# Mutating an antibody Fv against a methyltransferase DNA-binding domain protein

The target was the methylated-DNA-[protein]-cysteine S-methyltransferase DNA binding domain-containing protein of Terasakiispira papahanaumokuakeensis.

Target sequence: MSPGLARLVEVLALLPPGRLMTYGELARQAALGSPRMSARLLGQLPDRERLPWWRIVNAQRRISEHGAQDEQHQRLAEEGLLPDTRGRYPISAFWP

Starting Fv: VH: EVQLVESGGGLVQPDGSLRLSCAVSGYSVSDFARLNWIRQTPGKGLEWVASVDRDGETYYNPSVKGRITISRDGSKNTFYLQMNSLRAEDTAVYYCAKGGDSKRAGNFSVWGQGTLVTVSS VL: DIQLTQSPSSLSASVGDRVTITCRASKSVKRGGYPTLNWYQQKPGRAPKLLIYAHRLLKSGVPSRFSGSGSGTHFTLTISSLQPEDFATYYCQQGASYPWTFGQGTKVEIK

Here is the predicted structure of the unmutated complex.
Amino acid sequence: MSPGLARLVEVLALLPPGRLMTYGELARQAALGSPRMSARLLGQLPDRERLPWWRIVNAQRRISEHGAQDEQHQRLAEEGLLPDTRGRYPISAFWP
Amino acid sequence: EVQLVESGGGLVQPDGSLRLSCAVSGYSVSDFARLNWIRQTPGKGLEWVASVDRDGETYYNPSVKGRITISRDGSKNTFYLQMNSLRAEDTAVYYCAKGGDSKRAGNFSVWGQGTLVTVSS
Amino acid sequence: DIQLTQSPSSLSASVGDRVTITCRASKSVKRGGYPTLNWYQQKPGRAPKLLIYAHRLLKSGVPSRFSGSGSGTHFTLTISSLQPEDFATYYCQQGASYPWTFGQGTKVEIK
Repeated sequence: MSPGLARLVEVLALLPPGRLMTYGELARQAALGSPRMSARLLGQLPDRERLPWWRIVNAQRRISEHGAQDEQHQRLAEEGLLPDTRGRYPISAFWP
Repeated sequence: EVQLVESGGGLVQPDGSLRLSCAVSGYSVSDFARLNWIRQTPGKGLEWVASVDRDGETYYNPSVKGRITISRDGSKNTFYLQMNSLRAEDTAVYYCAKGGDSKRAGNFSVWGQGTLVTVSS
Repeated sequence: DIQLTQSPSSLSASVGDRVTITCRASKSVKRGGYPTLNWYQQKPGRAPKLLIYAHRLLKSGVPSRFSGSGSGTHFTLTISSLQPEDFATYYCQQGASYPWTFGQGTKVEIK
């Protein structure tokens, strides 16, 4: 496991149910160089069932079309988070 | 891309038995949150029949009253519906379907093409 | 068991029309903080296709003219501008309580 991926896993482990983080903030918390790096490393997670990749959304507070967007929406709904009619998740859910 | 293909349908005598198969490609049958069978008739419409979840728990519509068993075989990337003591009301098109991406999703996100089961009188 | 009743059972409409289909549940379909109420489209000879899940979330790849709404026991599917490819039967389905159940369907025909 690369050092960057290890730091990202540690940050994800602290992100609680019902709370969100942007790719940019994930990158900052994990000391990664860019939001793109955090997105790439999210695709390399060792345990996608347990590690909360679904709690990471874009800077517009939306889910992009990354291939698993319906799974992401579903998992957030199960945590009590639904987007508004414009597809935006509530700003009050962002953590920390 | 995930694909599901049903097989094993056909004409069967009342009180007979039949095993339907759902072959899965593009994804491992062991990784689905839920695997499902749904049937459809002109008279009753769509009816959920059975599910198995990732942990191996099985769920059945009471209407099939213990005559039906769902199972899966990861080595063949296939899951099955064993139907026993078949009756005329079991005549339907049977679909296999992948559930949504969590065990609690409660929907059917990808469907096979269906296989017809006819229970003759 | 939760019974789902759709209305109307069938309708005829023209291309461009706004179409609304309702689904009424005999009990709440809320589970885990959201309604587990889904909508499917089925064309003749084809399997159903998921359009809407969690009562108002649009399945990826489904046109934005489709939308879902509702709460409690009353839900609607709306097609904002009917297209020729939207001829089909539409079903609601609940995943909140076993046995999971479907509505009886609504057939949409073009005039």

The site comprised an acidic, helical stretch of the target from Gln69 to Glu79, the following loop through Asp84, and Glu49 in a separate loop. Binder residues are marked VH or VL and numbered sequentially along each chain; unmarked residues belong to the target. All structures and effects on binding were computed, and none was measured. Each mutant was made from and compared with the current lead, initially the starting Fv.

Mutant 1. VH R54K + D101N + A105G sharply decreased predicted affinity. In the current lead, VH Arg54 formed a salt bridge with Glu49, VH Asp101 lay against the like-charged Glu71, and VH Ala105 touched Gln74. The mutant could not be placed reliably, so any benefit of neutralizing VH Asp101 remained unknown.

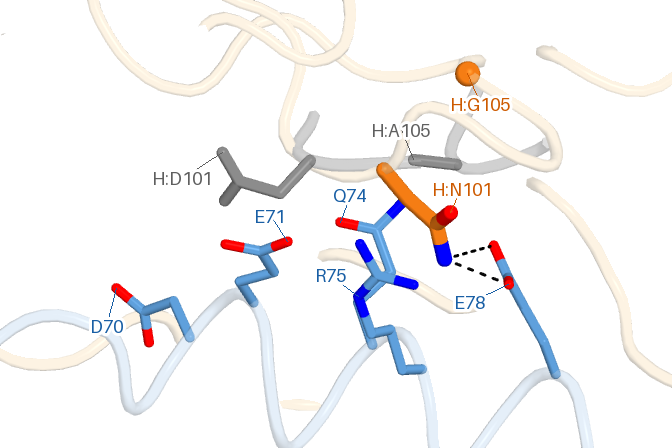
VH D101N and A105G near Asp70, Glu71, Gln74, Arg75 and Glu78, with old side chains gray, new ones orange and target residues blue. Only one of the repeated predictions is pictured each time, with dashes for its possible hydrogen bonds; the description keeps to bonds found in a majority of the models.

Mutant 2. With VH S102R + VL K59R, computed binding was essentially unchanged, and the current lead was kept. VH Arg102 replaced the serine's hydrogen bond to Glu78 with a salt bridge and lay along Gln74 and Arg75, where like charge may have offset the gain. VL Arg59 retained the salt bridge to Asp70 but not the lysine's packing, and VL Tyr53 lost contact with Gln74.

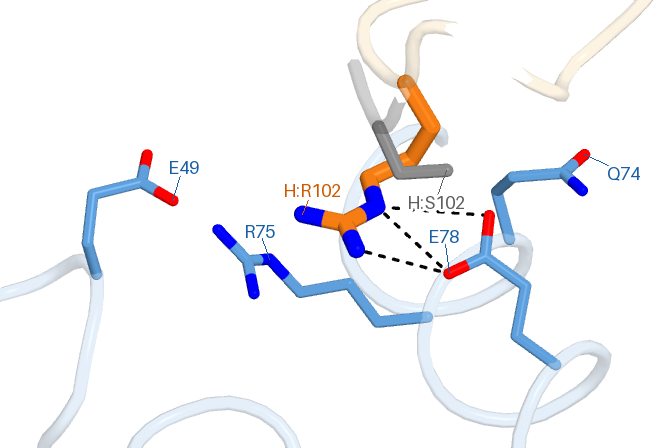
VH S102R with Glu49, Gln74, Arg75 and Glu78.

Mutant 3. VL Y53F + S60R made predicted binding much weaker, and no dependable pose emerged. VL Tyr53, a framework residue, and VL Ser60 in CDR-L2 had both hydrogen-bonded to Asp70. Phenylalanine lacks the necessary hydroxyl and arginine is far longer than serine, so either mutation could have disrupted this network.

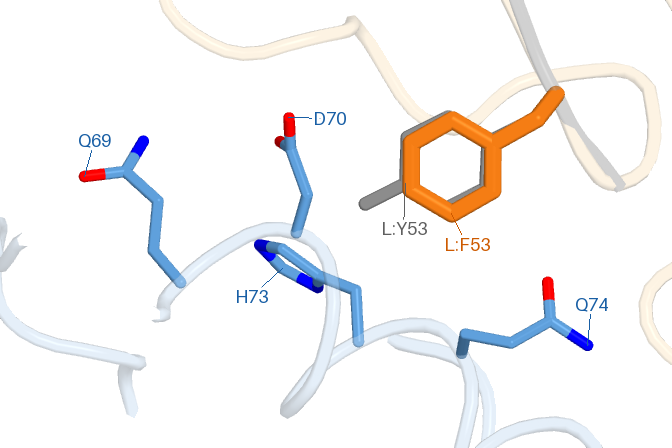
VL Y53F with Gln69, Asp70, His73 and Gln74.

Mutant 4. Computed binding went down with VL G32L + S60I, and the binding mode was uncertain. VL Gly32 had only grazed Glu78, whereas VL Ser60 had met both Gln69 and Asp70. Isoleucine cannot supply the serine's side-chain hydrogen bond, a plausible cost, although the leucine may also have contributed.

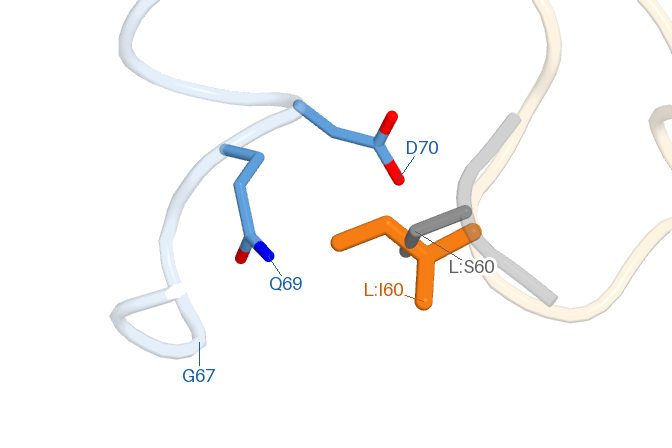
VL S60I beside Gly67, Gln69 and Asp70.

Mutant 5. VH R54K + A105G was expected to reduce affinity greatly, again without a reliable pose. The loss in mutant 1 therefore did not require VH D101N. Lysine may reach Glu49 less well than arginine, while glycine removes the methyl group facing Gln74 and may loosen CDR-H3.

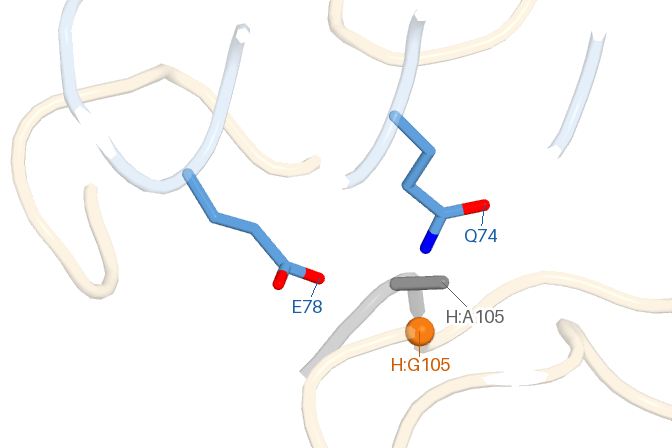
VH A105G with Gln74 and Glu78.

Mutant 6. VH S102T + VL G33K + VL Y34F sharply increased predicted affinity, and this mutant became the current lead. VH Thr102 kept the hydrogen bond to Glu78 and added packing against Gln74 and Glu78. VL Lys33 reached Glu79 and Gly80, where glycine had made no steady contact. VL Phe34 gave up the tyrosine's hydrogen bond to Gln74 but rested against Gln74, Ala77 and Glu78. VH Asp101 also gained a hydrogen bond to the Glu71 backbone. Fuller packing and positive charge near an acidic surface probably helped, but no mutation could be credited alone.

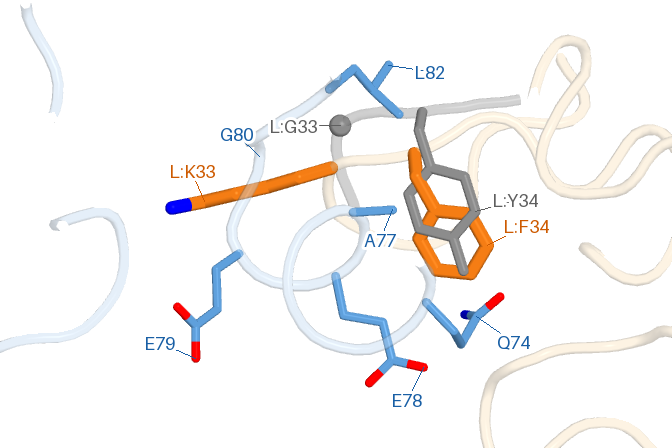
VL Y34F and G33K with Gln74, Ala77, Glu78, Glu79, Gly80 and Leu82.

Mutant 7. The modelled interface deteriorated with VL L58M + S60A. VL Met58 stayed as marginal to Asp70 as the leucine had been. VL Ala60 preserved the backbone hydrogen bond to Asp70 but lost the serine's side-chain bonds to Gln69 and Asp70, making the missing hydroxyl the likelier cause. The bond from VH Asp101 to Glu71 also disappeared.

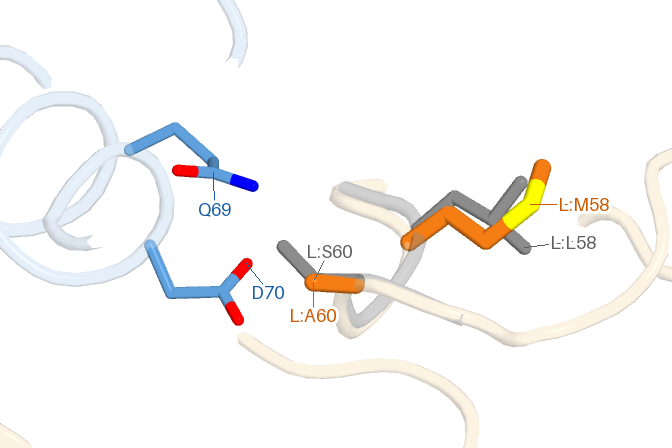
VL S60A and L58M beside Gln69 and Asp70.

Mutant 8. Predicted binding was far weaker for VH R54K + VH T102L + VL R56S, whose position on the target was unresolved. The mutations altered the salt-bridge partner of Glu49, removed the hydroxyl bonded to Glu78, and shortened VL Arg56, which had lain against Leu82 and hydrogen-bonded to the Pro83 backbone. Any of these could have mattered.

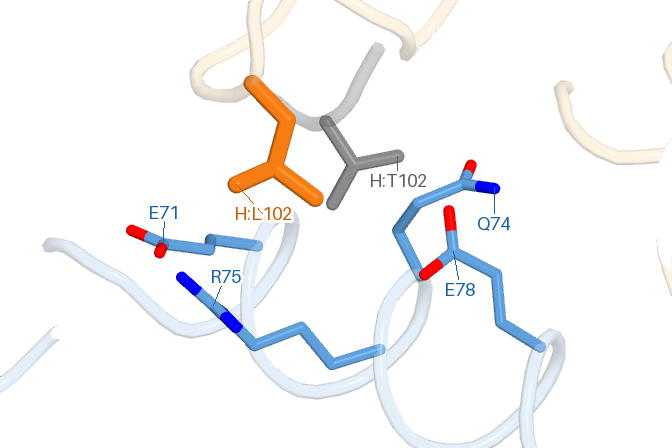
VH T102L with Glu71, Gln74, Arg75 and Glu78.

Mutant 9. VL F34Y + L57F + K59Y drove computed binding steeply down and left the pose in doubt. VL Leu57 had fitted against His73, Leu82 and Pro83, where a ring may be too bulky, and tyrosine could not replace the salt bridge from VL Lys59 to Asp70. The effect of restoring VL Tyr34 could not be separated from these changes.

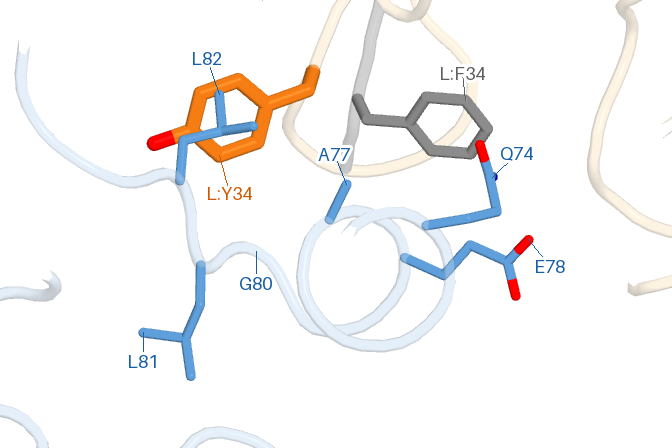
VL F34Y, laid onto the earlier design's pose, with Gln74, Ala77, Glu78, Gly80 and Leu82.

Mutant 10. Predicted affinity decreased with VH D101I + VL S60G. VH Ile101 contacted Asp70, Glu71 and Gln74 but lost the hydrogen bond to the Glu71 backbone, and VL Lys33 no longer touched Glu79. VL Gly60, like alanine, kept only the backbone bond to Asp70. The added nonpolar contact apparently did not make up for the lost polar ones.

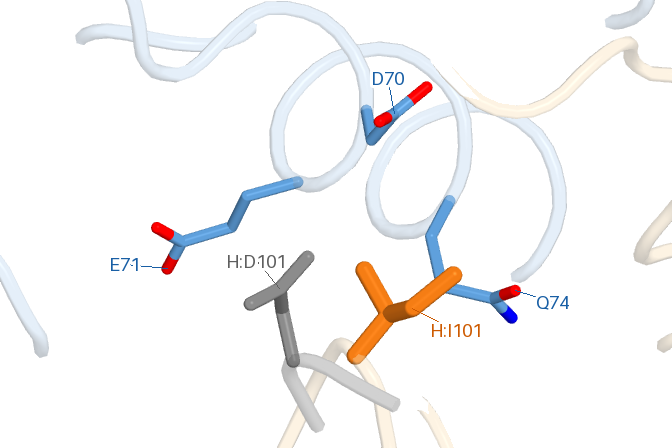
VH D101I with Asp70, Glu71 and Gln74.

Mutant 11. VH T102D + VL F34W was expected to reduce affinity substantially, and no clear binding mode was found. Aspartate would put negative charge where threonine had bonded to Glu78. Tryptophan may also have overfilled the space that phenylalanine occupied beside Gln74, Ala77 and Glu78.

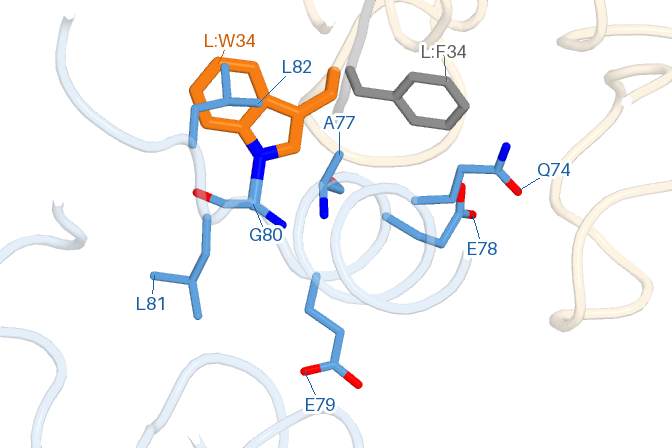
VL F34W with Gln74, Ala77, Glu78, Glu79, Gly80 and Leu82.

Mutant 12. With VH D101A + VH T102K + VL Y53E, the modelled interface deteriorated severely, and its geometry was unreliable. The VH mutations removed the side chains bonded to Glu71 and Glu78. VL Glu53 replaced a ring lying across Asp70, His73 and Gln74 with a carboxylate likely to repel Asp70.

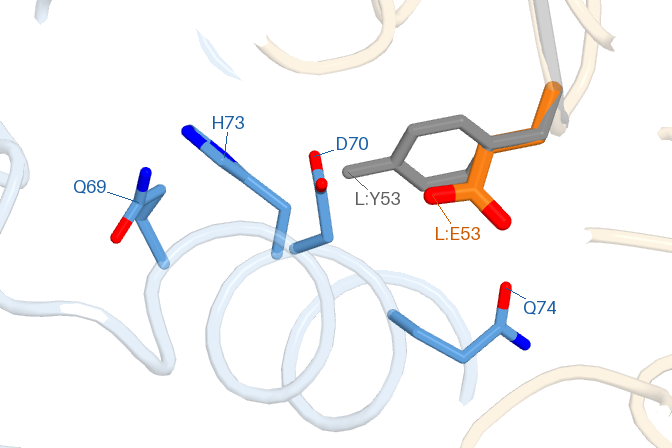
VL Y53E, laid onto the earlier design's pose, with Gln69, Asp70, His73 and Gln74.

Mutant 13. VL R56W + L58I + S60L caused a large fall in predicted affinity and gave no trustworthy pose. VL Leu58 had been peripheral, so the likelier causes were losing the arginine's hydrogen bond to the Pro83 backbone and the serine's hydroxyl beside Gln69 and Asp70.

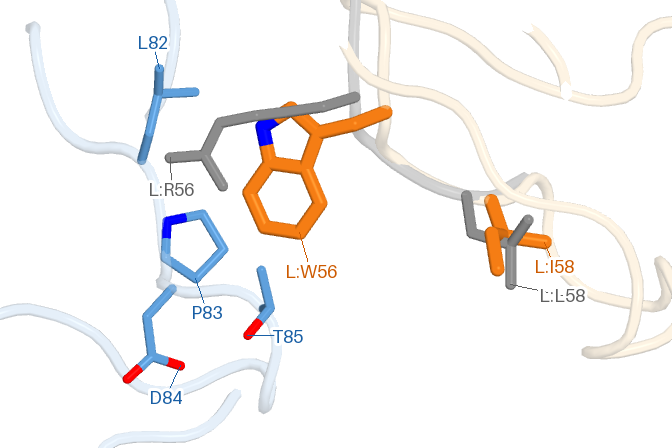
VL R56W and L58I with Leu82, Pro83, Asp84 and Thr85.

Mutant 14. Predicted binding was stronger with VH A33R + G100M, which became the current lead. Neither original residue had steadily touched the target. VH Arg33 joined VH Arg54 in pairing with Glu49, despite nearby Arg75, and VH Met100 settled against Asp70 and Gln74. CDR-H3 contacts also shifted: VH Asp101 traded its bond and packing at Glu71 for a backbone hydrogen bond to Arg75, VH Thr102 moved its packing from Glu78 to Arg75, and the VH Arg104 backbone bonded to Glu78. Either mutation, or both, may have driven the gain.

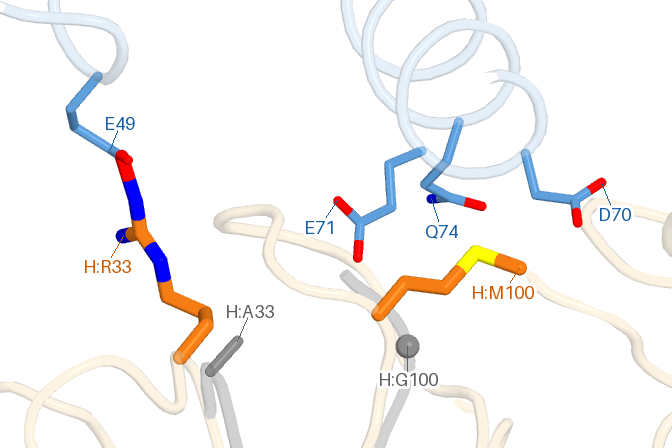
VH G100M and A33R with Glu49, Asp70, Glu71 and Gln74.

Mutant 15. Computed binding dropped sharply with VH R54Y + T102N. VH Tyr54 touched Glu49 but could not form the salt bridge, and VH Asn102 bonded to Glu49 instead of Glu78. The backbone bonds from VH Asp101 and VH Arg104 were lost, and VH Asp101 came near the like-charged Glu78, suggesting that CDR-H3 had slipped out of register.

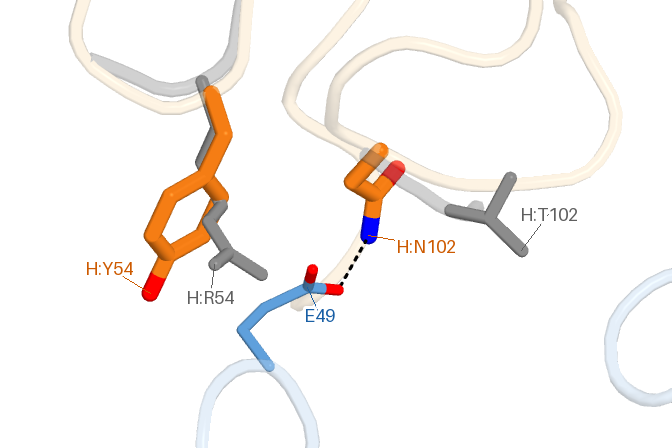
VH T102N and R54Y beside Glu49, with the old binder laid onto the new pose.

Mutant 14 was the best design overall, carrying VH A33R + G100M + S102T and VL G33K + Y34F. Its predicted binding was much stronger than that of the starting Fv, and its interface was modelled with confidence.

Final Fv: VH: EVQLVESGGGLVQPDGSLRLSCAVSGYSVSDFRRLNWIRQTPGKGLEWVASVDRDGETYYNPSVKGRITISRDGSKNTFYLQMNSLRAEDTAVYYCAKGMDTKRAGNFSVWGQGTLVTVSS VL: DIQLTQSPSSLSASVGDRVTITCRASKSVKRGKFPTLNWYQQKPGRAPKLLIYAHRLLKSGVPSRFSGSGSGTHFTLTISSLQPEDFATYYCQQGASYPWTFGQGTKVEIK

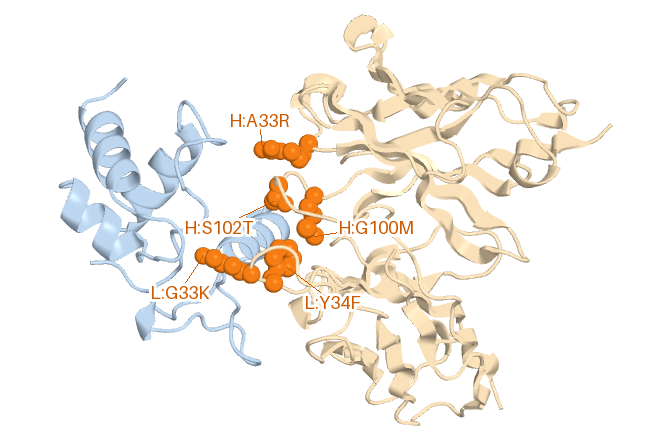
The final complex, with the target pale blue, the binder pale orange and side chains that differ from the start as orange spheres.

For this target, the predictions favored matching acidic residues with hydroxyls and positive charges, although every mutation was tested in combination. Asp70 was held by VL Tyr53, Lys59 and Ser60, and Glu49 by arginines at VH 33 and 54. Glu78 suited a small hydroxyl side chain at VH 102, with threonine in the best design and arginine apparently tolerated. Moderately sized nonpolar residues covered the helix and following loop: VH Met100, VH Ala105 and VL Phe34 around Gln74, and VL Leu57 against His73, Leu82 and Pro83. VL Lys33 and Arg56 extended contact to Gly80 and the Pro83 backbone.

The predictions disfavored designs that replaced VL Ser60, VL Tyr53, VL Arg56 or VH Arg54, even with lysine in the last case. They also argued against new acidic side chains facing Asp70 or Glu78, and against added aromatic bulk at VL 34 or 57.